Nanobody substitutions against a FaeA/PapI family regulator

The target is a FaeA/PapI family transcriptional regulator from Enterobacter.

Target sequence: MKNDEEQALLVVLQSLASQTLRDSWVSTREVADAMDWSIYQARRHLLTLRSAGLILSRQKGKGRHNALEWRVVA

Starting nanobody, numbered sequentially rather than by an antibody scheme: QVQLQESGGGLVQPGGSLRLSCAASGDLSNIYSVGWYRQAPGHQRELVAVKLSSGYTAYTESVKGRFTISRDNARKMVYLQMNSLKPEDTAVYYCNARKRLGPSGGRDTVNYWGQGTQVTVSS

Structure prediction before any mutation:
Amino acid sequence: MKNDEEQALLVVLQSLASQTLRDSWVSTREVADAMDWSIYQARRHLLTLRSAGLILSRQKGKGRHNALEWRVVA
Amino acid sequence: QVQLQESGGGLVQPGGSLRLSCAASGDLSNIYSVGWYRQAPGHQRELVAVKLSSGYTAYTESVKGRFTISRDNARKMVYLQMNSLKPEDTAVYYCNARKRLGPSGGRDTVNYWGQGTQVTVSS
Repeated sequence: MKNDEEQALLVVLQSLASQTLRDSWVSTREVADAMDWSIYQARRHLLTLRSAGLILSRQKGKGRHNALEWRVVA
Repeated sequence: QVQLQESGGGLVQPGGSLRLSCAASGDLSNIYSVGWYRQAPGHQRELVAVKLSSGYTAYTESVKGRFTISRDNARKMVYLQMNSLKPEDTAVYYCNARKRLGPSGGRDTVNYWGQGTQVTVSS
């Protein structure tokens, strides 16, 4: 069975992207706040969606531990 | 344990409306998410609408502007108002609730599901 949490995350990502006037990129913190998840939960589910090819990530800022941002591929 | 029971499904013509209801009972503490999913024969179950305890709501693209999720905490009810129904909305609709287990910090959640209510949109 498909993971229901990741399906909900994908729909929430699409909704968050449509609400912003800037680029469609969303921070891990914004995801965690919207989903009422810890940062760890949000990162885990986001990484799963990325590995499935459904979302992209980019590094905001510089350094090895910078926050990632996320965007739906389609 | 959480028990969910849907009602309000039926046969409607395109353009019609239905309101689905979901009665929740049992231990409703720490529910952080309620939602509606649907499944048509031969298809995977898909999210239709979700309402989070943070106040955030989200809808799958095909139902935006037509469907509205709402929650009545006093009556322990979740609703899905479905307007401008299309044949593509034909499916079994399931109420979902997500409960957080234990303290925060990336811990597990549990999904609870109702038995489903059939919605058929046909001319």

All structures and outcomes here come from computational prediction, not from experiment.

Round 1 changes L to F at position 52, in CDR2, and gives a much better predicted binder. The leucine rests against target M35, while the phenylalanine keeps that contact and also reaches V12. The larger ring probably fills this hydrophobic patch more completely. Binder Y56 gains a hydrogen bond to target Q19, though framework Y37 loses its hold on target D4. This becomes the working design.

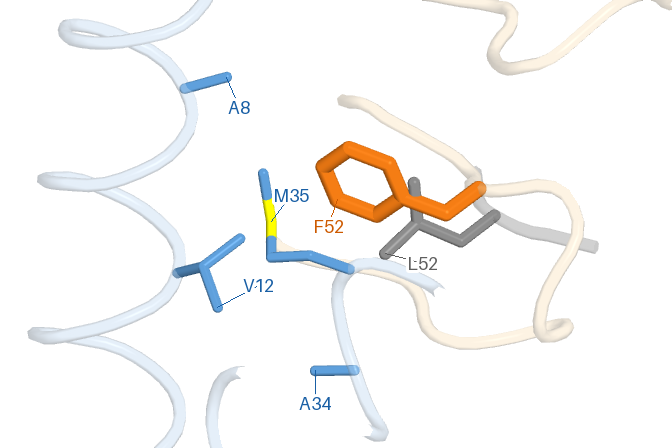
L to F at position 52, with the old side chain gray, the new one orange, and target A8, V12, A34 and M35 blue. Dashes in these pictures mark polar contacts in a single prediction; the text follows the consensus of the predictions, so the two can differ.

Round 2 substitutes Y to R at position 32, in CDR1. The result is a much poorer predicted binder and is dropped. The tyrosine lies against target M35 and hydrogen bonds to its backbone and to W37. The arginine trades these for packing and a backbone hydrogen bond at target D36, while binder R100 loses its salt bridge to D36. The two arginines may be competing for that site.

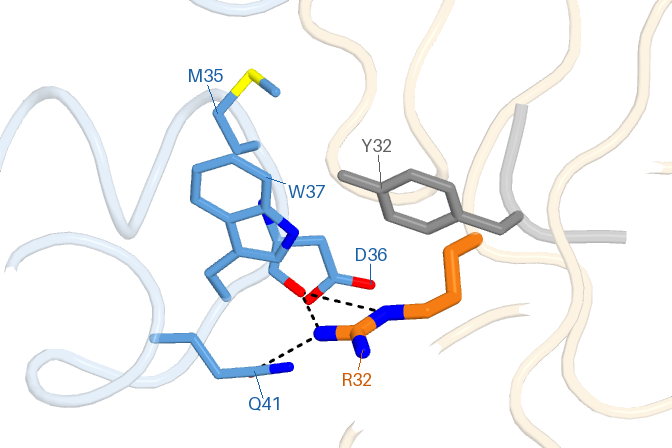
Y to R at position 32, with target M35, D36, W37 and Q41.

Round 3 combines S to N at position 53, Y to T at position 56 and Y to A at position 59, all in CDR2. This much poorer predicted binder is set aside. N53 lacks the serine's hydrogen bond to target D36. T56 keeps only target A34, giving up the tyrosine's contacts with S15, L16 and Q19, presumably for lack of reach. Position 59 only grazes target V11 either way.

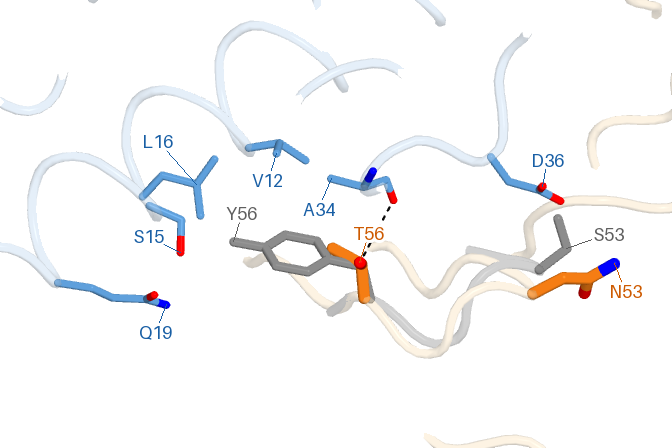
Y to T at position 56 and S to N at position 53, with target V12, S15, L16, Q19, A34 and D36.

Round 4 pairs F to P at position 52 with T to I at position 57 in CDR2. The pair makes a much poorer predicted binder and is not kept. Proline still meets target M35 but no longer V12, and it may also constrain the loop. Position 57 loses only a faint contact with target S15, so the missing ring is the likelier cause.

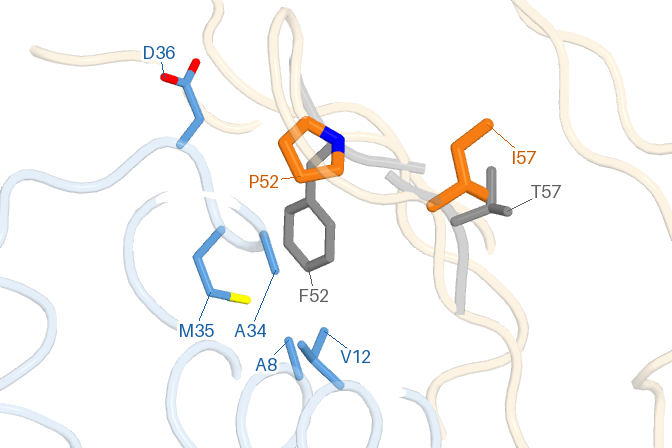
F to P at position 52 and T to I at position 57, with target A8, V12, A34, M35 and D36.

Round 5 tries S to N at position 53 with T to S at position 57. Again the variant is a much poorer predicted binder, and the working design stands. Position 57 drifts from the edge of target S15, and N53 fails to hydrogen bond to target D36, as in round 3. That repetition suggests the short serine hydroxyl suits D36, although neither round isolates it.

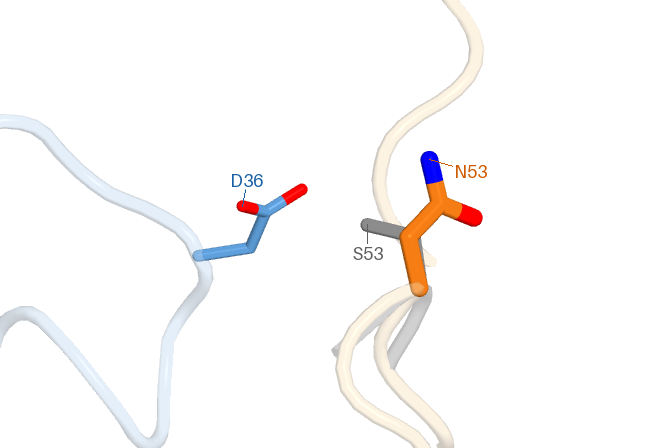
S to N at position 53, with target D36.

Round 6 makes S to G at position 54 in CDR2 and N to D at position 111 in CDR3, yielding a poorer predicted binder that is discarded. Glycine loses the serine's hydrogen bond to the target A34 backbone and its packing against D36. D111 replaces a neutral side chain with a negative one close to target D4. Either the lost contacts or the repulsion could be responsible.

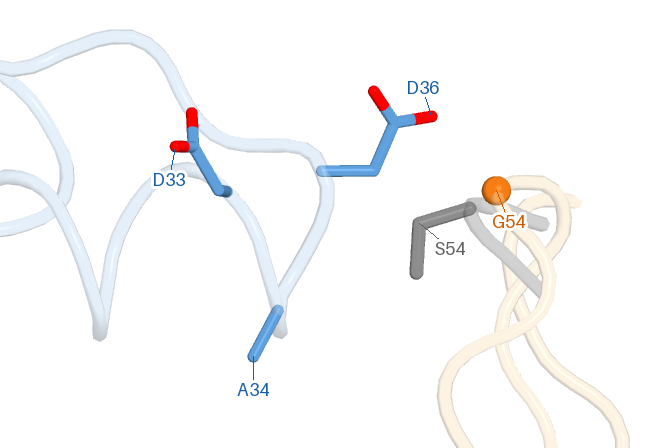
S to G at position 54, with target D33, A34 and D36.

Round 7 takes Y to R at position 32, together with G to K at position 105 and G to E at position 106 in CDR3. The combination is a better predicted binder and becomes the working design. R32 now forms a salt bridge with target E5, keeps the tyrosine's hydrogen bond to the M35 backbone and lies against D36 and W37. Where the glycines did little, K105 pairs with target D36 and touches S38, and the E106 backbone hydrogen bonds to target Q41. Since R32 alone fared badly, its value seems to depend on the accompanying substitutions.

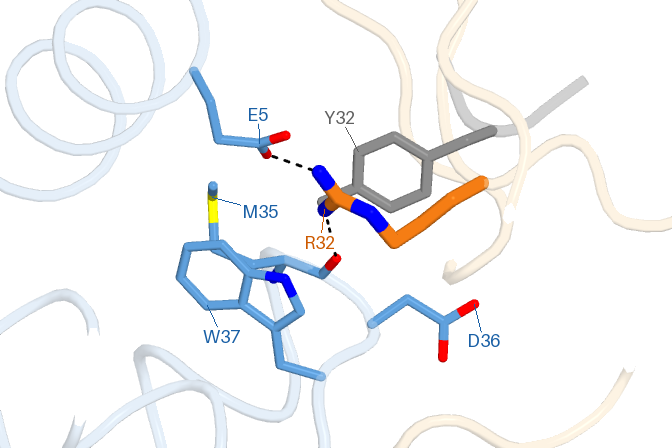
Y to R at position 32, with target E5, M35, D36 and W37.

Round 8 introduces Y to F at position 56, A to T at position 58 in CDR2 and R to H at position 98 in CDR3. A poorer predicted binder results, and it is not carried forward. F56 keeps target V12, L16 and A34 but loses S15 and Q19, while T58 picks up a hydrogen bond to S15. The shorter, mostly neutral H98 gives up the arginine's salt bridge to target E5 and its hydrogen bond to the D4 backbone. The cost cannot be assigned to any one substitution.

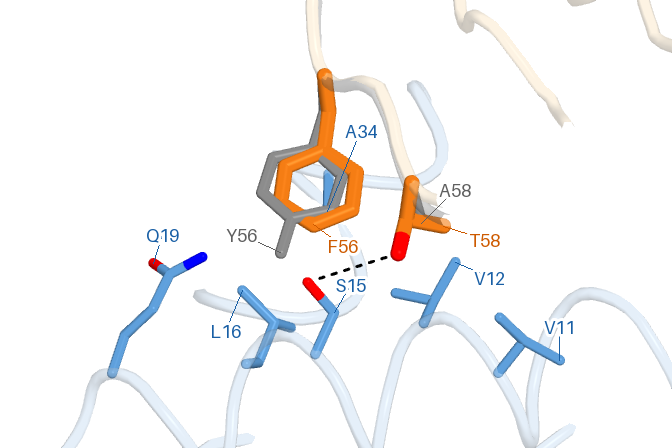
Y to F at position 56 and A to T at position 58, with target V11, V12, S15, L16, Q19 and A34.

Round 9 changes Y to R at position 56, A to L at position 58 and R to Y at position 100 in CDR3. It produces a much poorer predicted binder, which is dropped. The complex cannot be modelled reliably, so the new contacts are unknown. The substitutions remove the ring beside target V12 and L16, add bulk near V12 and take away a charged partner of target D36, any of which might matter.

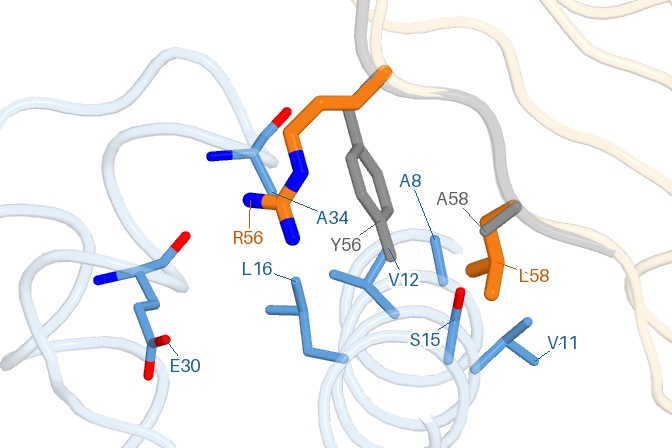
Y to R at position 56 and A to L at position 58, laid onto the earlier design's pose, with target V11, V12, S15, L16 and A34.

Round 10 couples R to V at position 32 with S to I at position 53. The working design stays, as this is a much poorer predicted binder. V32 loses the arginine's contacts with target E5, M35 and W37 and only brushes D36. I53 sits against target D36 but cannot hydrogen bond as the serine does. Hydrophobic side chains seem ill suited to this acidic surface.

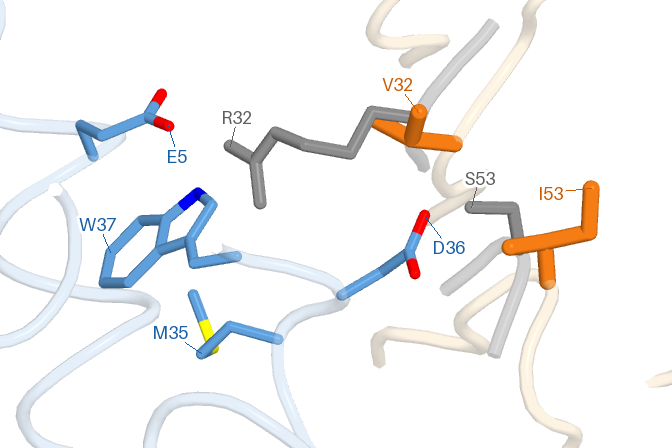
R to V at position 32 and S to I at position 53, with target E5, M35, D36 and W37.

Round 11 brings F to Y at position 52, S to Y at position 53 and R to L at position 100. Together they make a much poorer predicted binder and are left behind. Y52 keeps target A34 and M35 but loses V12. Y53 and L100 make no lasting contact, so the serine's hydrogen bond and the arginine's salt bridge to target D36 both disappear. Binder R32 turns from target E5 to D36, perhaps filling the vacancy.

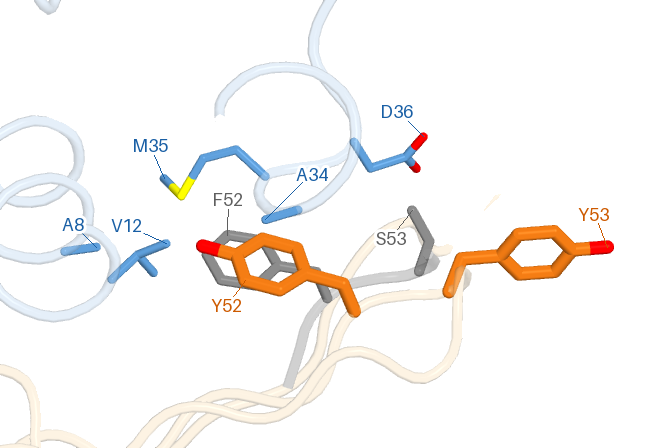
F to Y at position 52 and S to Y at position 53, with target A8, V12, A34, M35 and D36.

Round 12 combines S to K at position 33 in CDR1 with T to I at position 57. This is a better predicted binder and is adopted as the working design. The serine has no stable partner, whereas K33 forms a salt bridge with target D4. Position 57 remains at the fringe of target S15, so the lysine is the likelier contributor, though it is not tested alone. The gain comes despite lost salt bridges between binder R98 and target E5 and between binder D108 and target R44.

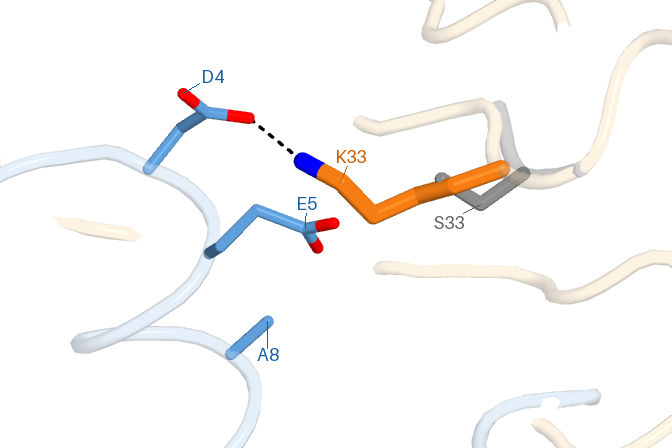
S to K at position 33, with target D4, E5 and A8.

Round 13 tries Y to F at position 56 with Y to L at position 59. The variant is about as good a predicted binder, and the working design is retained. F56 loses the hydrogen bonds to target S15 and Q19 but still covers V12, S15, L16 and A34. Position 59 stays marginal to target V11. The ring at 56 thus appears to matter more than its hydroxyl.

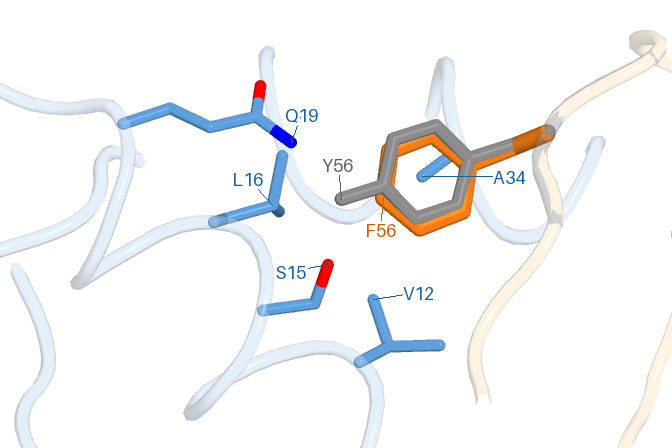
Y to F at position 56, with target V12, S15, L16, Q19 and A34.

Round 14 substitutes F to R at position 52, giving a much poorer predicted binder that is not kept. The arginine leaves the patch of target V12, A34 and M35 for a salt bridge with D36 and a hydrogen bond to the D33 backbone. The pose shifts, and binder R32 loses target E5, M35 and W37. New polar contacts apparently cannot replace the hydrophobic anchor.

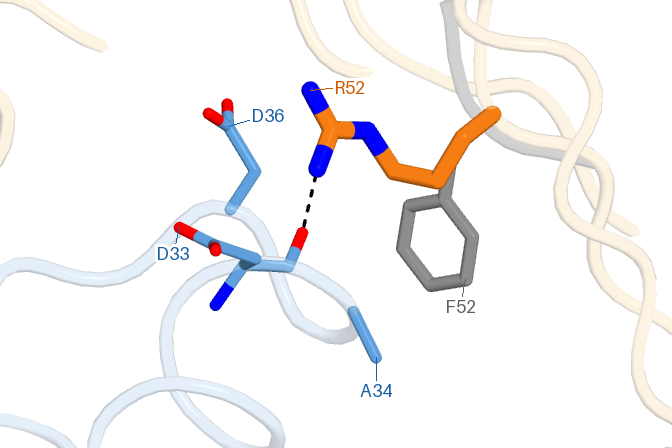
F to R at position 52, with the old binder laid onto the new pose and target D33, A34 and D36 drawn.

Round 15 changes N to F at position 96, in CDR3. The outcome is a much poorer predicted binder, and the substitution is dropped. The asparagine only skims target D4 and the phenylalanine has no consistent partner, so direct contacts do not explain the loss. Binder R32 trades target E5, M35 and W37 for a salt bridge with D36, which hints that the ring disturbs neighboring loops.

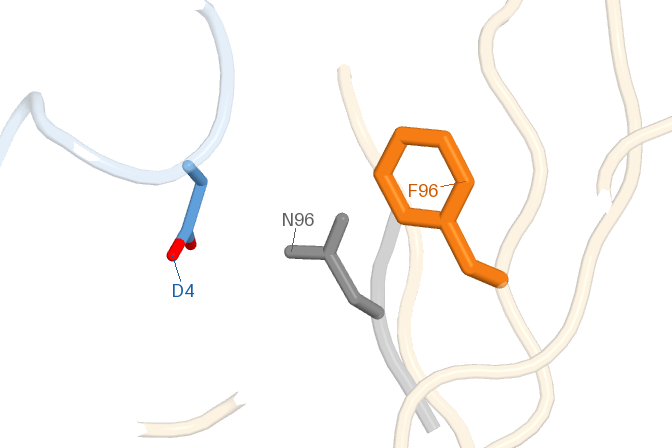
N to F at position 96, with target D4.

Round 16 makes S to T at position 54, Y to I at position 59 and K to R at position 105. The set gives a poorer predicted binder and is passed over. T54 keeps the hydrogen bond to the target A34 backbone and leans on D36, but loses the bond to D33. Position 59 remains peripheral. R105 preserves the lysine's links to target D36 and Q41 and adds W37 and S38. These contacts offer no clear reason for the decline.

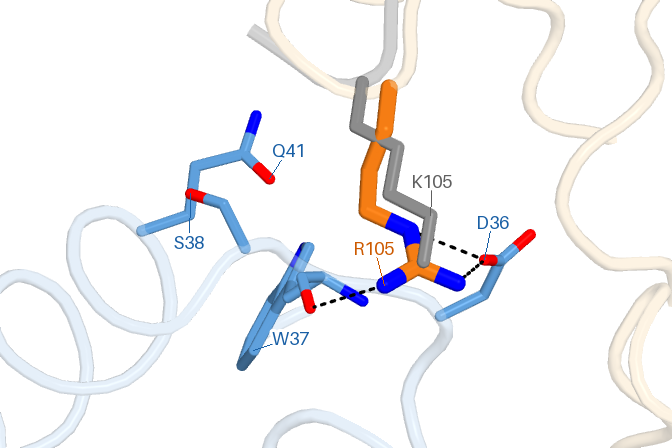
K to R at position 105, with target D36, W37, S38 and Q41.

Round 17 tests R to V at position 32 alone. It is a much poorer predicted binder, leaving the working design unchanged. The short, uncharged valine loses target E5, M35 and W37, and binder K33 also loses its salt bridge to target D4. Here the arginine seems both to make its own contacts and to help position its neighbor.

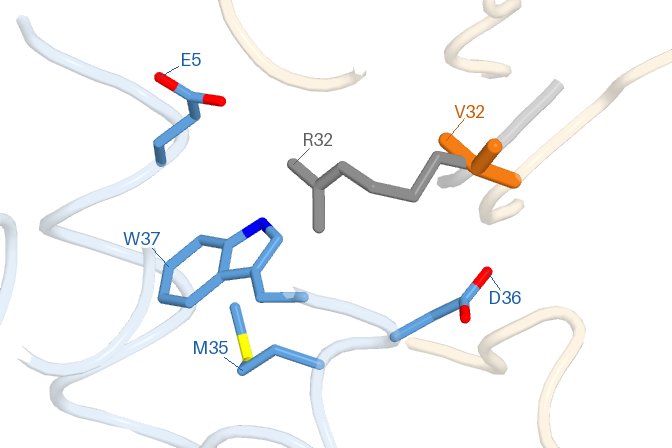
R to V at position 32, with target E5, M35, D36 and W37.

Round 18 substitutes Y to W at position 56. This variant, a much poorer predicted binder, is discarded. Tryptophan keeps target V12, L16 and A34 but loses the packing against S15 and the hydrogen bonds to S15 and Q19. Phenylalanine does without those bonds in round 13, so the bulkier ring's fit is the more plausible problem.

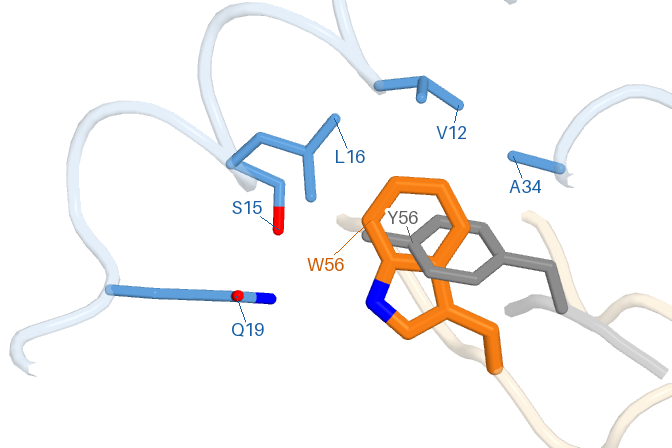
Y to W at position 56, with target V12, S15, L16, Q19 and A34.

The best design overall comes from round 12 and is a much better predicted binder than the start, with a confidently modelled interface. It carries R32, K33, F52, I57, K105 and E106.

Final sequence: QVQLQESGGGLVQPGGSLRLSCAASGDLSNIRKVGWYRQAPGHQRELVAVKFSSGYIAYTESVKGRFTISRDNARKMVYLQMNSLKPEDTAVYYCNARKRLGPSKERDTVNYWGQGTQVTVSS

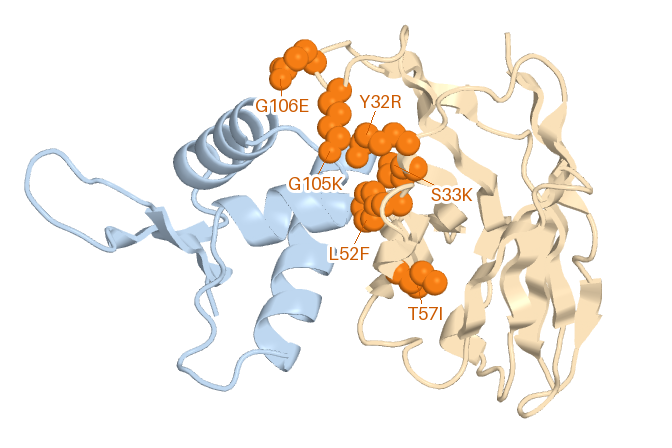
The final complex, with the target pale blue, the binder pale orange and side chains that differ from the start as orange spheres.

The predictions favor a binder that covers this target's hydrophobic patch with well-fitting rings. Phenylalanine at binder position 52 spans target V12, A34 and M35, and tyrosine at 56 lies across V12, S15, L16 and A34, where phenylalanine can also be tolerated. Framework L47, never varied, extends the cover to target A8 and V11.

Around the patch, they favor long, positive side chains facing acidic ones: binder K33 and R98 toward target D4, R32 toward target E5, and R100 and K105 toward target D36. R32 is favored only in designs that also carry K105 and E106. Serines at binder positions 53 and 54 supply hydrogen bonds to target D36 and the nearby backbone, although the evidence for keeping them comes from combined substitutions. Positions 57 and 59 contribute little direct contact.

The predictions disfavor leucine or arginine in place of F52, tryptophan at 56, valine at 32 and phenylalanine at 96. Less certainly, they argue against placing an acidic side chain near target D4 or removing the polar partners of target D36.